# Shaping a minibinder to the strands of Tctex-type 1

A protein surface built from β-strands poses a mixed chemical problem: nonpolar side chains need covering, while polar groups need new hydrogen-bond partners if they lose their water. The target here, metazoan dynein light chain Tctex-type 1, presented such a surface, flanked by a helix and loops, to a 93-residue minibinder.

Target sequence: MEEYHPGDEVAFNPDEASNSVKECIEGIIGGVDYSQNKVNQWTATIVEHSLTQLVKQGKPFKYIVNCAVMQKSGAGLHTASSCYWDTTTDGSCTVRWENRTMYCVVSVFAVAVAL

Starting binder: MKKIKIDDDFSYYIEEDDDGLRINLGYAPGDISGYPIYIGPTSEKLEEEFKKDGPNWKKSLKKYKKALKAAVKQRLEIIKEYEKALKEAKKNQ

Folding the sequences together gives this model.
Amino acid sequence: MEEYHPGDEVAFNPDEASNSVKECIEGIIGGVDYSQNKVNQWTATIVEHSLTQLVKQGKPFKYIVNCAVMQKSGAGLHTASSCYWDTTTDGSCTVRWENRTMYCVVSVFAVAVAL
Amino acid sequence: MKKIKIDDDFSYYIEEDDDGLRINLGYAPGDISGYPIYIGPTSEKLEEEFKKDGPNWKKSLKKYKKALKAAVKQRLEIIKEYEKALKEAKKNQ
Repeated sequence: MEEYHPGDEVAFNPDEASNSVKECIEGIIGGVDYSQNKVNQWTATIVEHSLTQLVKQGKPFKYIVNCAVMQKSGAGLHTASSCYWDTTTDGSCTVRWENRTMYCVVSVFAVAVAL
Repeated sequence: MKKIKIDDDFSYYIEEDDDGLRINLGYAPGDISGYPIYIGPTSEKLEEEFKKDGPNWKKSLKKYKKALKAAVKQRLEIIKEYEKALKEAKKNQ
């Protein structure tokens, strides 16, 4: 049973969100090689499943999930992906995932429901 | 399908079906990934869902729209960095 506890602040938990997203990515593309024909479907599925898992946590947030899947072709994805420090969000996390043939970057932005 | 401009180079598309609202990015370069950014209530129901949150629902909706713009900008930066890295990798072959 999931309950709100008055002693806890309602805060975005980036570790919890990251773990949920990581499980979604692994479940959908963890065992496959990059395929241009499937990338759009994989991306949509990762977003849909990630949103479903985040919403099921029952916290009073609205979420925005952004997913990019990119082929490994000798190109490195080693740029500092910045977490946005914009005060318009109540939290964010970015999950970087890779296997032998592709990178996947998923960002979650959480917006607390105003009381 | 409803297209909403985010900035000069990019917009997002709103798709609605019986299950809800999807917001998808459209951009001038070929789409290397991507859809959807958000799955939730239909566009008509978005305001109503925020109204249920309390008397400050307009503030919450404004915050959400700003967060959406931030998410789009982050996606654009990721795309730009990937395209730059791919171009550099080809030069090193």

All the structures and outcomes described here were predicted by computer, and none was measured. Each trial applied edits to the template, meaning the best design up to that point, and was compared with it.

## The long helix and neighboring loops

Trial 1, A67K+A71M, was expected to reduce affinity sharply, and the variant could not be placed reliably on the target. In the binder's long helix, Ala67 had grazed target Ile64 and Val111, while Ala71 lay against target Phe109 and hydrogen-bonded through its backbone to target Asn66. Longer side chains may not have fitted there.

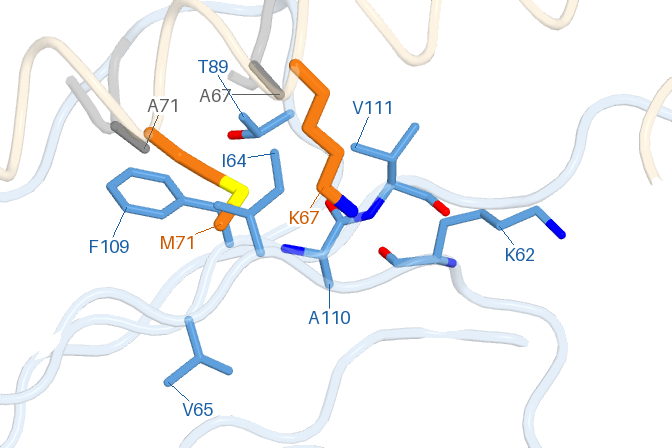
A67K+A71M laid onto the earlier pose near target Ile64, Phe109 and Val111, with old side chains gray, new ones orange and target residues blue. These views use one predicted model apiece and draw its polar contacts as dashes; the discussion ignores those that don't recur across predictions.

In trial 2, S33G+A67N also brought a steep expected drop in affinity and no dependable pose. Binder Ser33, in a loop, had only brushed target Val39, Asn40 and Thr43. Enlarging binder Ala67 was common to both trials, suggesting limited room, although glycine could also have loosened the loop.

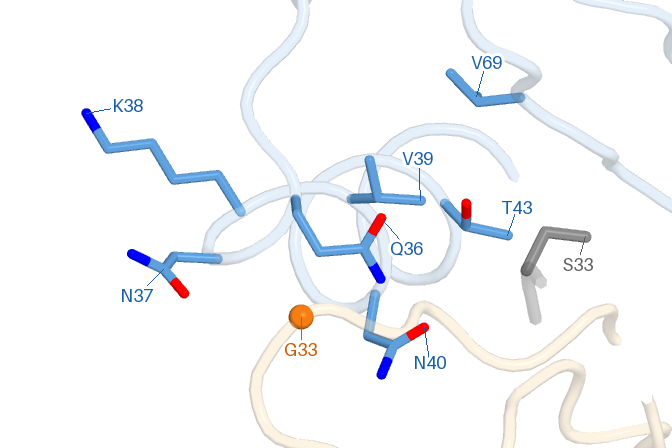
S33G laid onto the earlier pose near target Val39, Asn40 and Thr43.

S60K+L86F, trial 3, was expected to reduce affinity. Binder Ser60 had hydrogen-bonded to the backbone of target Ala114; lysine reached that of Val113 instead, and binder Asn56 lost its bond to target Leu115. Farther along the helix, the new phenylalanine met target Ser73 rather than Ala75. The disturbed bonds to the target's tail were a plausible cost.

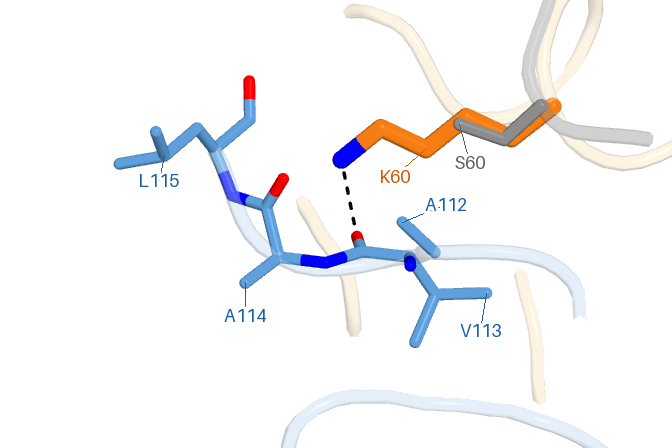
S60K beside target Val113, Ala114 and Leu115.

Trial 4, I32V+P36S, left expected affinity about the same. These binder loop positions gave up their packing against target Met70 and Ala44, respectively. New contacts from binder Tyr38 to target Val47 and Leu51 may have compensated.

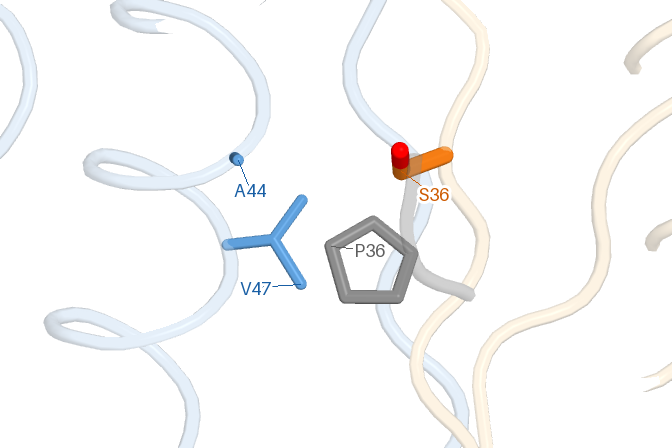
P36S near target Ala44 and Val47.

Little change in affinity was likewise expected from S60D+R75Q in trial 5. Binder Asp60 kept the bond to target Ala114 and added contact with Val113. Binder Gln75 still touched target Asn66 but lacked arginine's hydrogen bonds to Asn66 and Cys67, which therefore seemed dispensable in this combination.

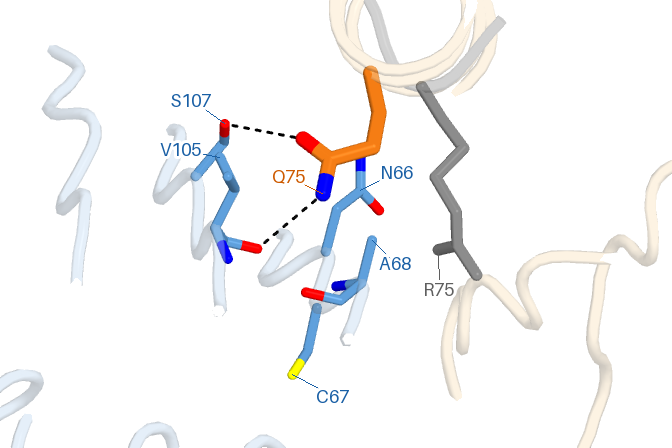
R75Q beside target Asn66 and Cys67.

## The target's strands and tail

With I39L+Y64E, trial 6 was expected to reduce affinity greatly, and no trustworthy pose emerged. Binder Ile39, in a strand, had rested against target Glu48, and binder Tyr64, in the long helix, had covered target Lys62 and Ile64. Glutamate might have paired with the lysine, but probably made a poor cover for isoleucine.

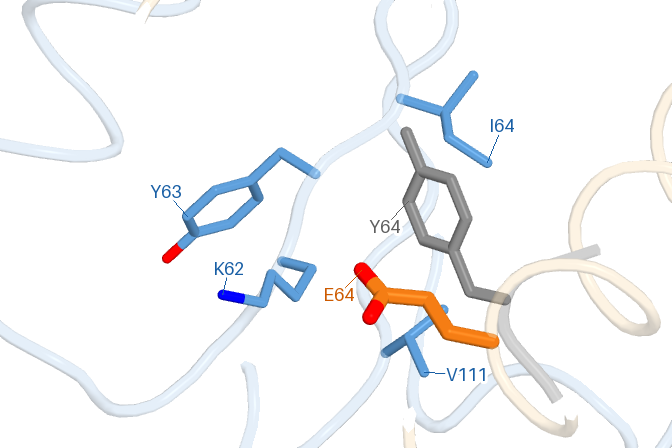
Y64E laid onto the earlier pose near target Lys62, Ile64 and Val111.

Trial 7, S60N+R75G, was expected to enhance affinity and became the template. Binder Asn60 held the bond to target Ala114 while nestling against Val113 and Ala114. Binder Gly75 scarcely reached target Asn66. The pose shifted, and binder Arg22 gained hydrogen bonds to target Asn40 and Thr43. Removing the bulky Arg75 may have let the binder resettle, but neither edit was tested alone.

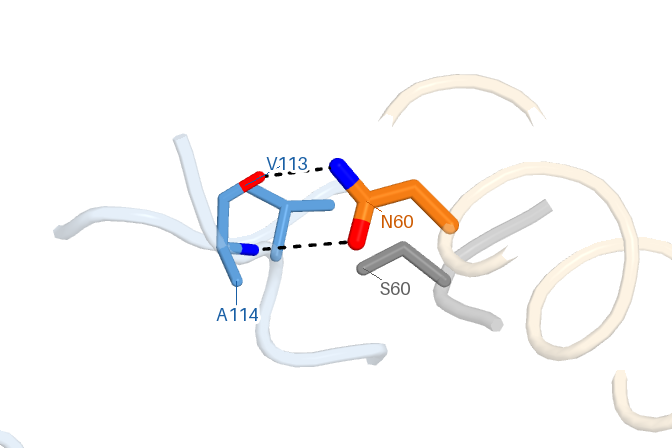
S60N beside target Val113 and Ala114.

A large reduction in affinity was expected from K63F+Q74L in trial 8. Binder Lys63 had formed a salt bridge with target Asp90 and a hydrogen bond to the backbone of Ala112; phenylalanine could form neither. Binder Leu74 stayed against target Phe109 but lost glutamine's bond to Ser107. Binder Arg22 also let go. Nonpolar groups apparently could not replace these polar links.

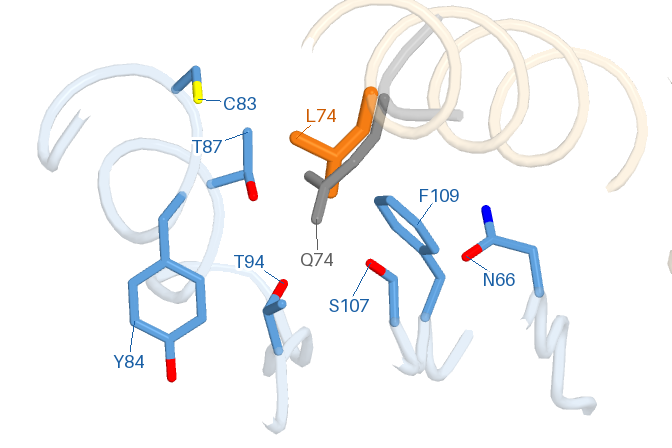
Q74L near target Asn66, Ser107 and Phe109.

Trial 9, K63I+Y64V, was also expected to reduce affinity markedly. Binder Ile63 retained contact with target Val111 without the salt bridge, and binder Val64 no longer covered target Ile64. Elsewhere, binder Gly40 lost its backbone bond to target Val65, Arg22 lost its hydrogen bonds, and Asp19 approached the like-charged target Glu48. The disruption seemed to spread well beyond the edits.

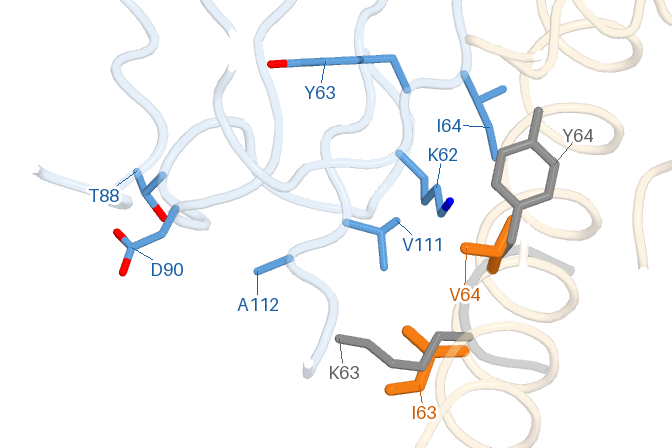
K63I+Y64V near target Lys62, Ile64, Asp90 and Val111.

## The rim and the surface around target Ile64

Y27K+Y35P+E44K, trial 10, was expected to enhance affinity, and all three loop edits were carried forward. Binder Pro35 met target Met70, as tyrosine had in the template, while positions 27 and 44 made no lasting contact before or after. Binder Arg22 added a bond to target Asn40, and binder Ala70 reached target Trp85. Loop stiffening or added positive charge may have helped indirectly.

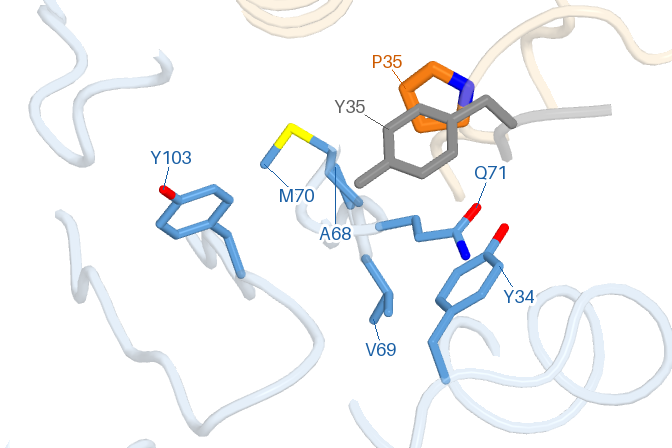
Y35P near target Ala68, Val69 and Met70.

Expected affinity rose with L68F+K69S in trial 11, giving a new template. Binder Phe68 lay against target Ile64 as leucine had, and position 69 remained clear of the target. Binder Asn60 gained contact with target Ala114, while binder Gln74 lost some with target Cys83 and Phe109. These exchanges did not clearly explain the gain.

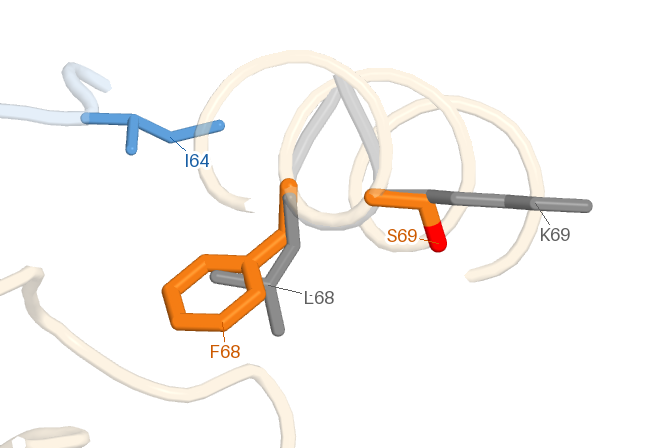
L68F+K69S near target Ile64.

Trial 12, N24Y+F68L, was expected to enhance affinity further and replaced the template. Binder strand residue Asn24 had skimmed target Asn40, whereas tyrosine had no persistent partner. The restored binder Leu68 still met target Ile64, so an aromatic ring appeared unnecessary there. The contacts offered no reason for the improvement.

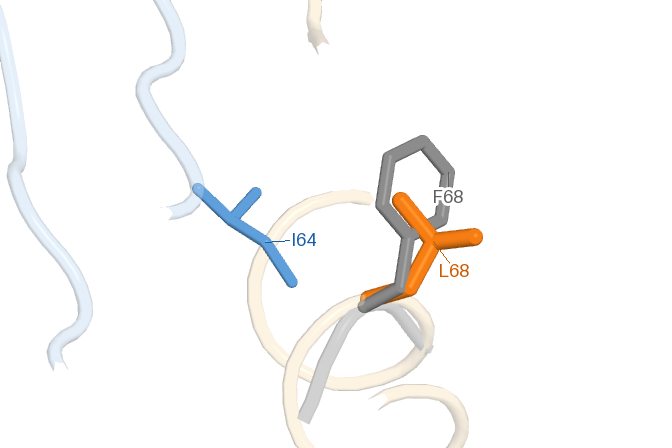
F68L beside target Ile64.

## The helical flanks and the paired strand

For F50I+E81D, trial 13, the expectation was much reduced affinity. Phe50, in the binder's first helix, had leaned on target Lys62, which isoleucine hardly reached. Binder position 81, in the long helix, traded faint contacts around target Ser82 for equally faint ones around Thr79, and binder Arg22 disengaged. Losing the ring's cover over the lysine's hydrocarbon chain may have contributed.

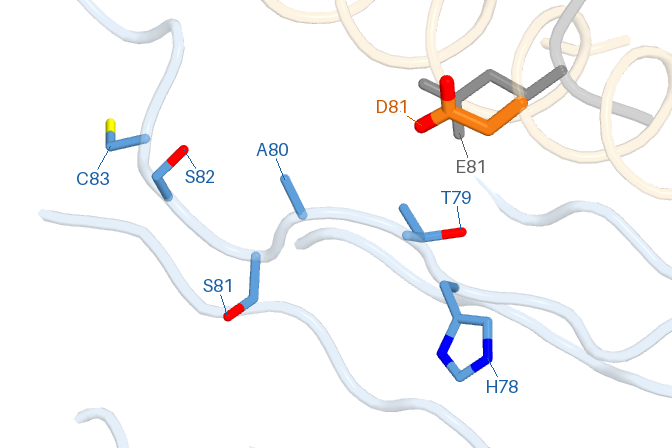
E81D near target Thr79, Ala80 and Ser82.

Trial 14, G40Q+Y64N+A67H, was expected to reduce affinity severely and yielded no credible pose. Binder Gly40 had paired its backbone with target Val65, where a side chain might crowd the strands. The variant also removed the ring of binder Tyr64 and enlarged Ala67, so any of the three edits could have been responsible.

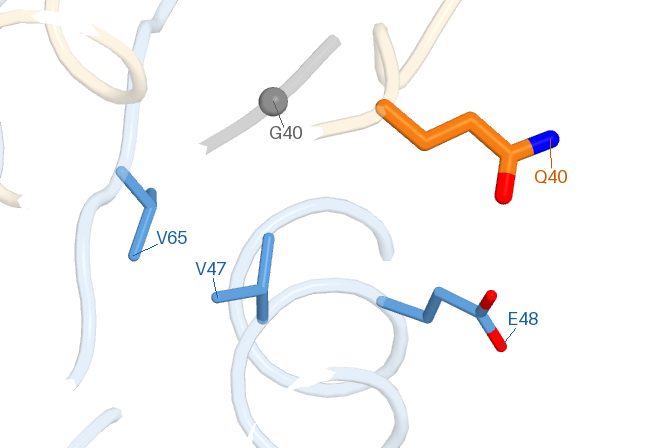
G40Q laid onto the earlier pose near target Val47, Glu48 and Val65.

P55V+E81K in trial 15 similarly left the pose unresolved, with a major expected loss of affinity. Binder loop residue Pro55 had only marginal contact with target Leu115, as did binder Glu81 with target Ala80, Ser82 and Cys83. Such light contacts did not account for the result; altered loop shape or the charge reversal might have.

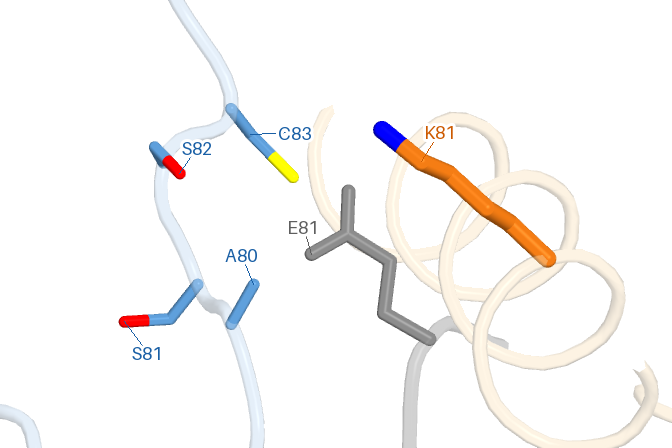
E81K laid onto the earlier pose near target Ala80, Ser82 and Cys83.

In trial 16, K73R+E81F was expected to reduce affinity substantially. Binder position 73 stayed out of contact, and binder Phe81 settled against target Cys83, yet binder Arg22 lost its hold on target Asn40 and Thr43. Aspartate, lysine and phenylalanine at position 81 had all accompanied large losses, suggesting a role for glutamate, though each came with another edit.

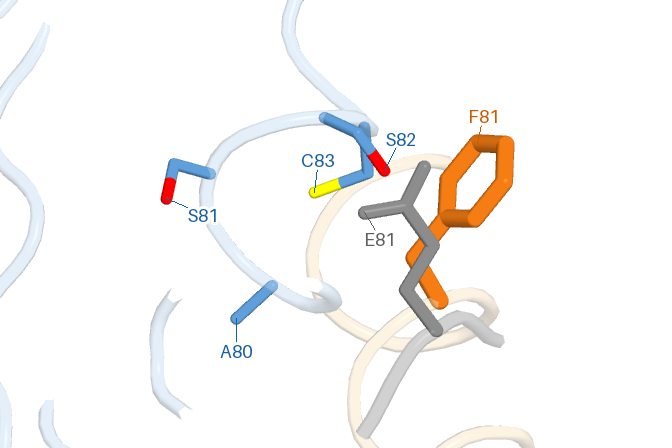
E81F near target Ala80, Ser82 and Cys83.

Trial 17, Y38N+A71S, was expected to reduce affinity despite new hydrogen bonds. Binder Asn38 kept the backbone pairing with target Cys67 and bonded to Asn40 and Thr43, but lost tyrosine's contact with Val47. Binder Ser71 still engaged target Asn66 and Phe109. Since binder Arg22 lost its bonds to Asn40 and Thr43, asparagine may merely have taken over its partners while covering less nonpolar surface.

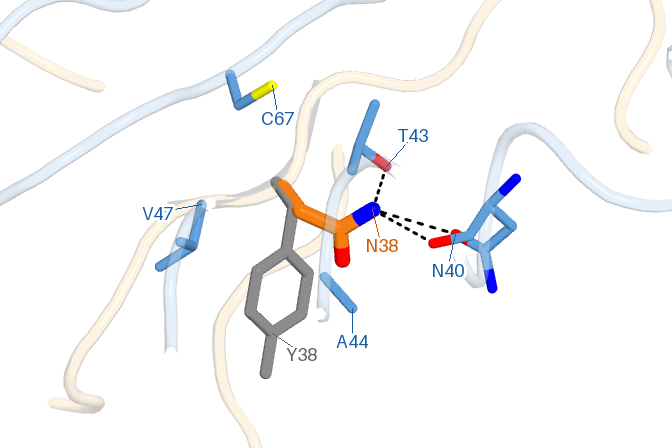
Y38N beside target Asn40, Thr43, Val47 and Cys67.

Affinity was expected to fall heavily with P36W+I39Y+N60M in trial 18. Binder Trp36 lost proline's contact with target Val39, Tyr39 lost isoleucine's with target Asn66, and Met60 lost the bond to target Ala114. The pose moved, and binder Arg22's hydrogen bonds disappeared. The large rings may have fitted poorly along the paired strand.

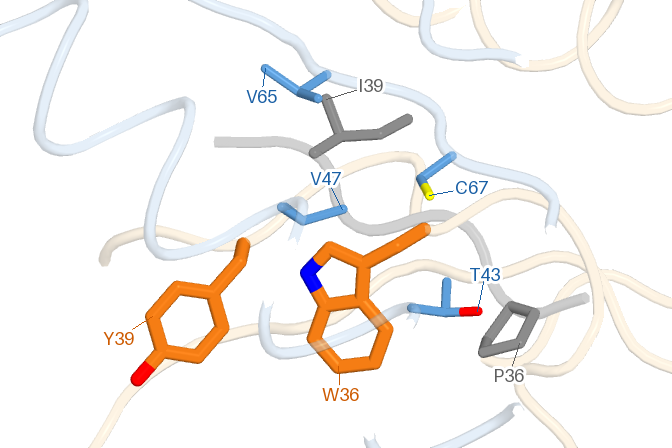
P36W+I39Y near target Thr43, Val47, Val65 and Cys67, with the old binder laid onto the new pose.

## The whole interface

The best design was the template from trial 12, carrying N24Y+Y27K+Y35P+E44K+S60N+K69S+R75G. It had a confidently modelled interface and was expected to enhance affinity greatly over the start.

Final binder: MKKIKIDDDFSYYIEEDDDGLRIYLGKAPGDISGPPIYIGPTSKKLEEEFKKDGPNWKKNLKKYKKALSAAVKQGLEIIKEYEKALKEAKKNQ

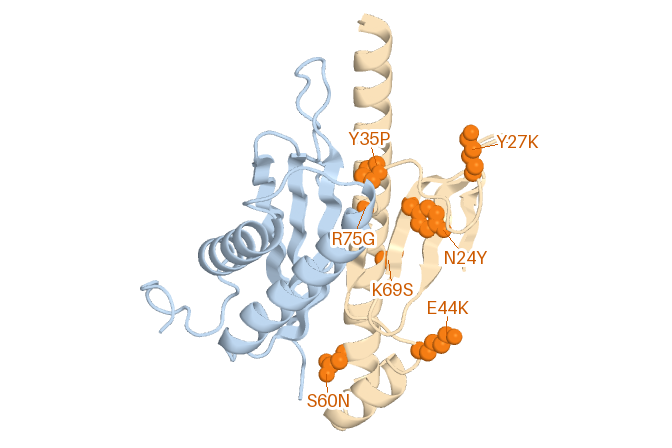
The final complex, with the target pale blue, the binder pale orange and side chains that differ from the start as orange spheres.

The predictions favored a binder strand paired through Tyr38 and Gly40 with the backbone of target Cys67 and Val65, and Arg22 bonded to target Asn40 and Thr43. Nonpolar cover came from binder Tyr38 over target Val47, Phe50 and Tyr64 around target Lys62, and Tyr64 with Leu68 over target Ile64. Binder Pro35, Ile78 and Tyr82 surrounded target Met70.

Along the binder's long helix, they favored a short polar residue at 60 for the backbone of target Ala114, lysine at 63 for target Asp90, glutamine at 74 for target Ser107, and alanines at 67 and 71. Because edits always came in groups, these preferences remained inferences. The changes the predictions argued against were enlarging those alanines, replacing the binder's aromatic rings at 38, 50 or 64, making Lys63 nonpolar, adding bulk along the paired strand, and exchanging Glu81.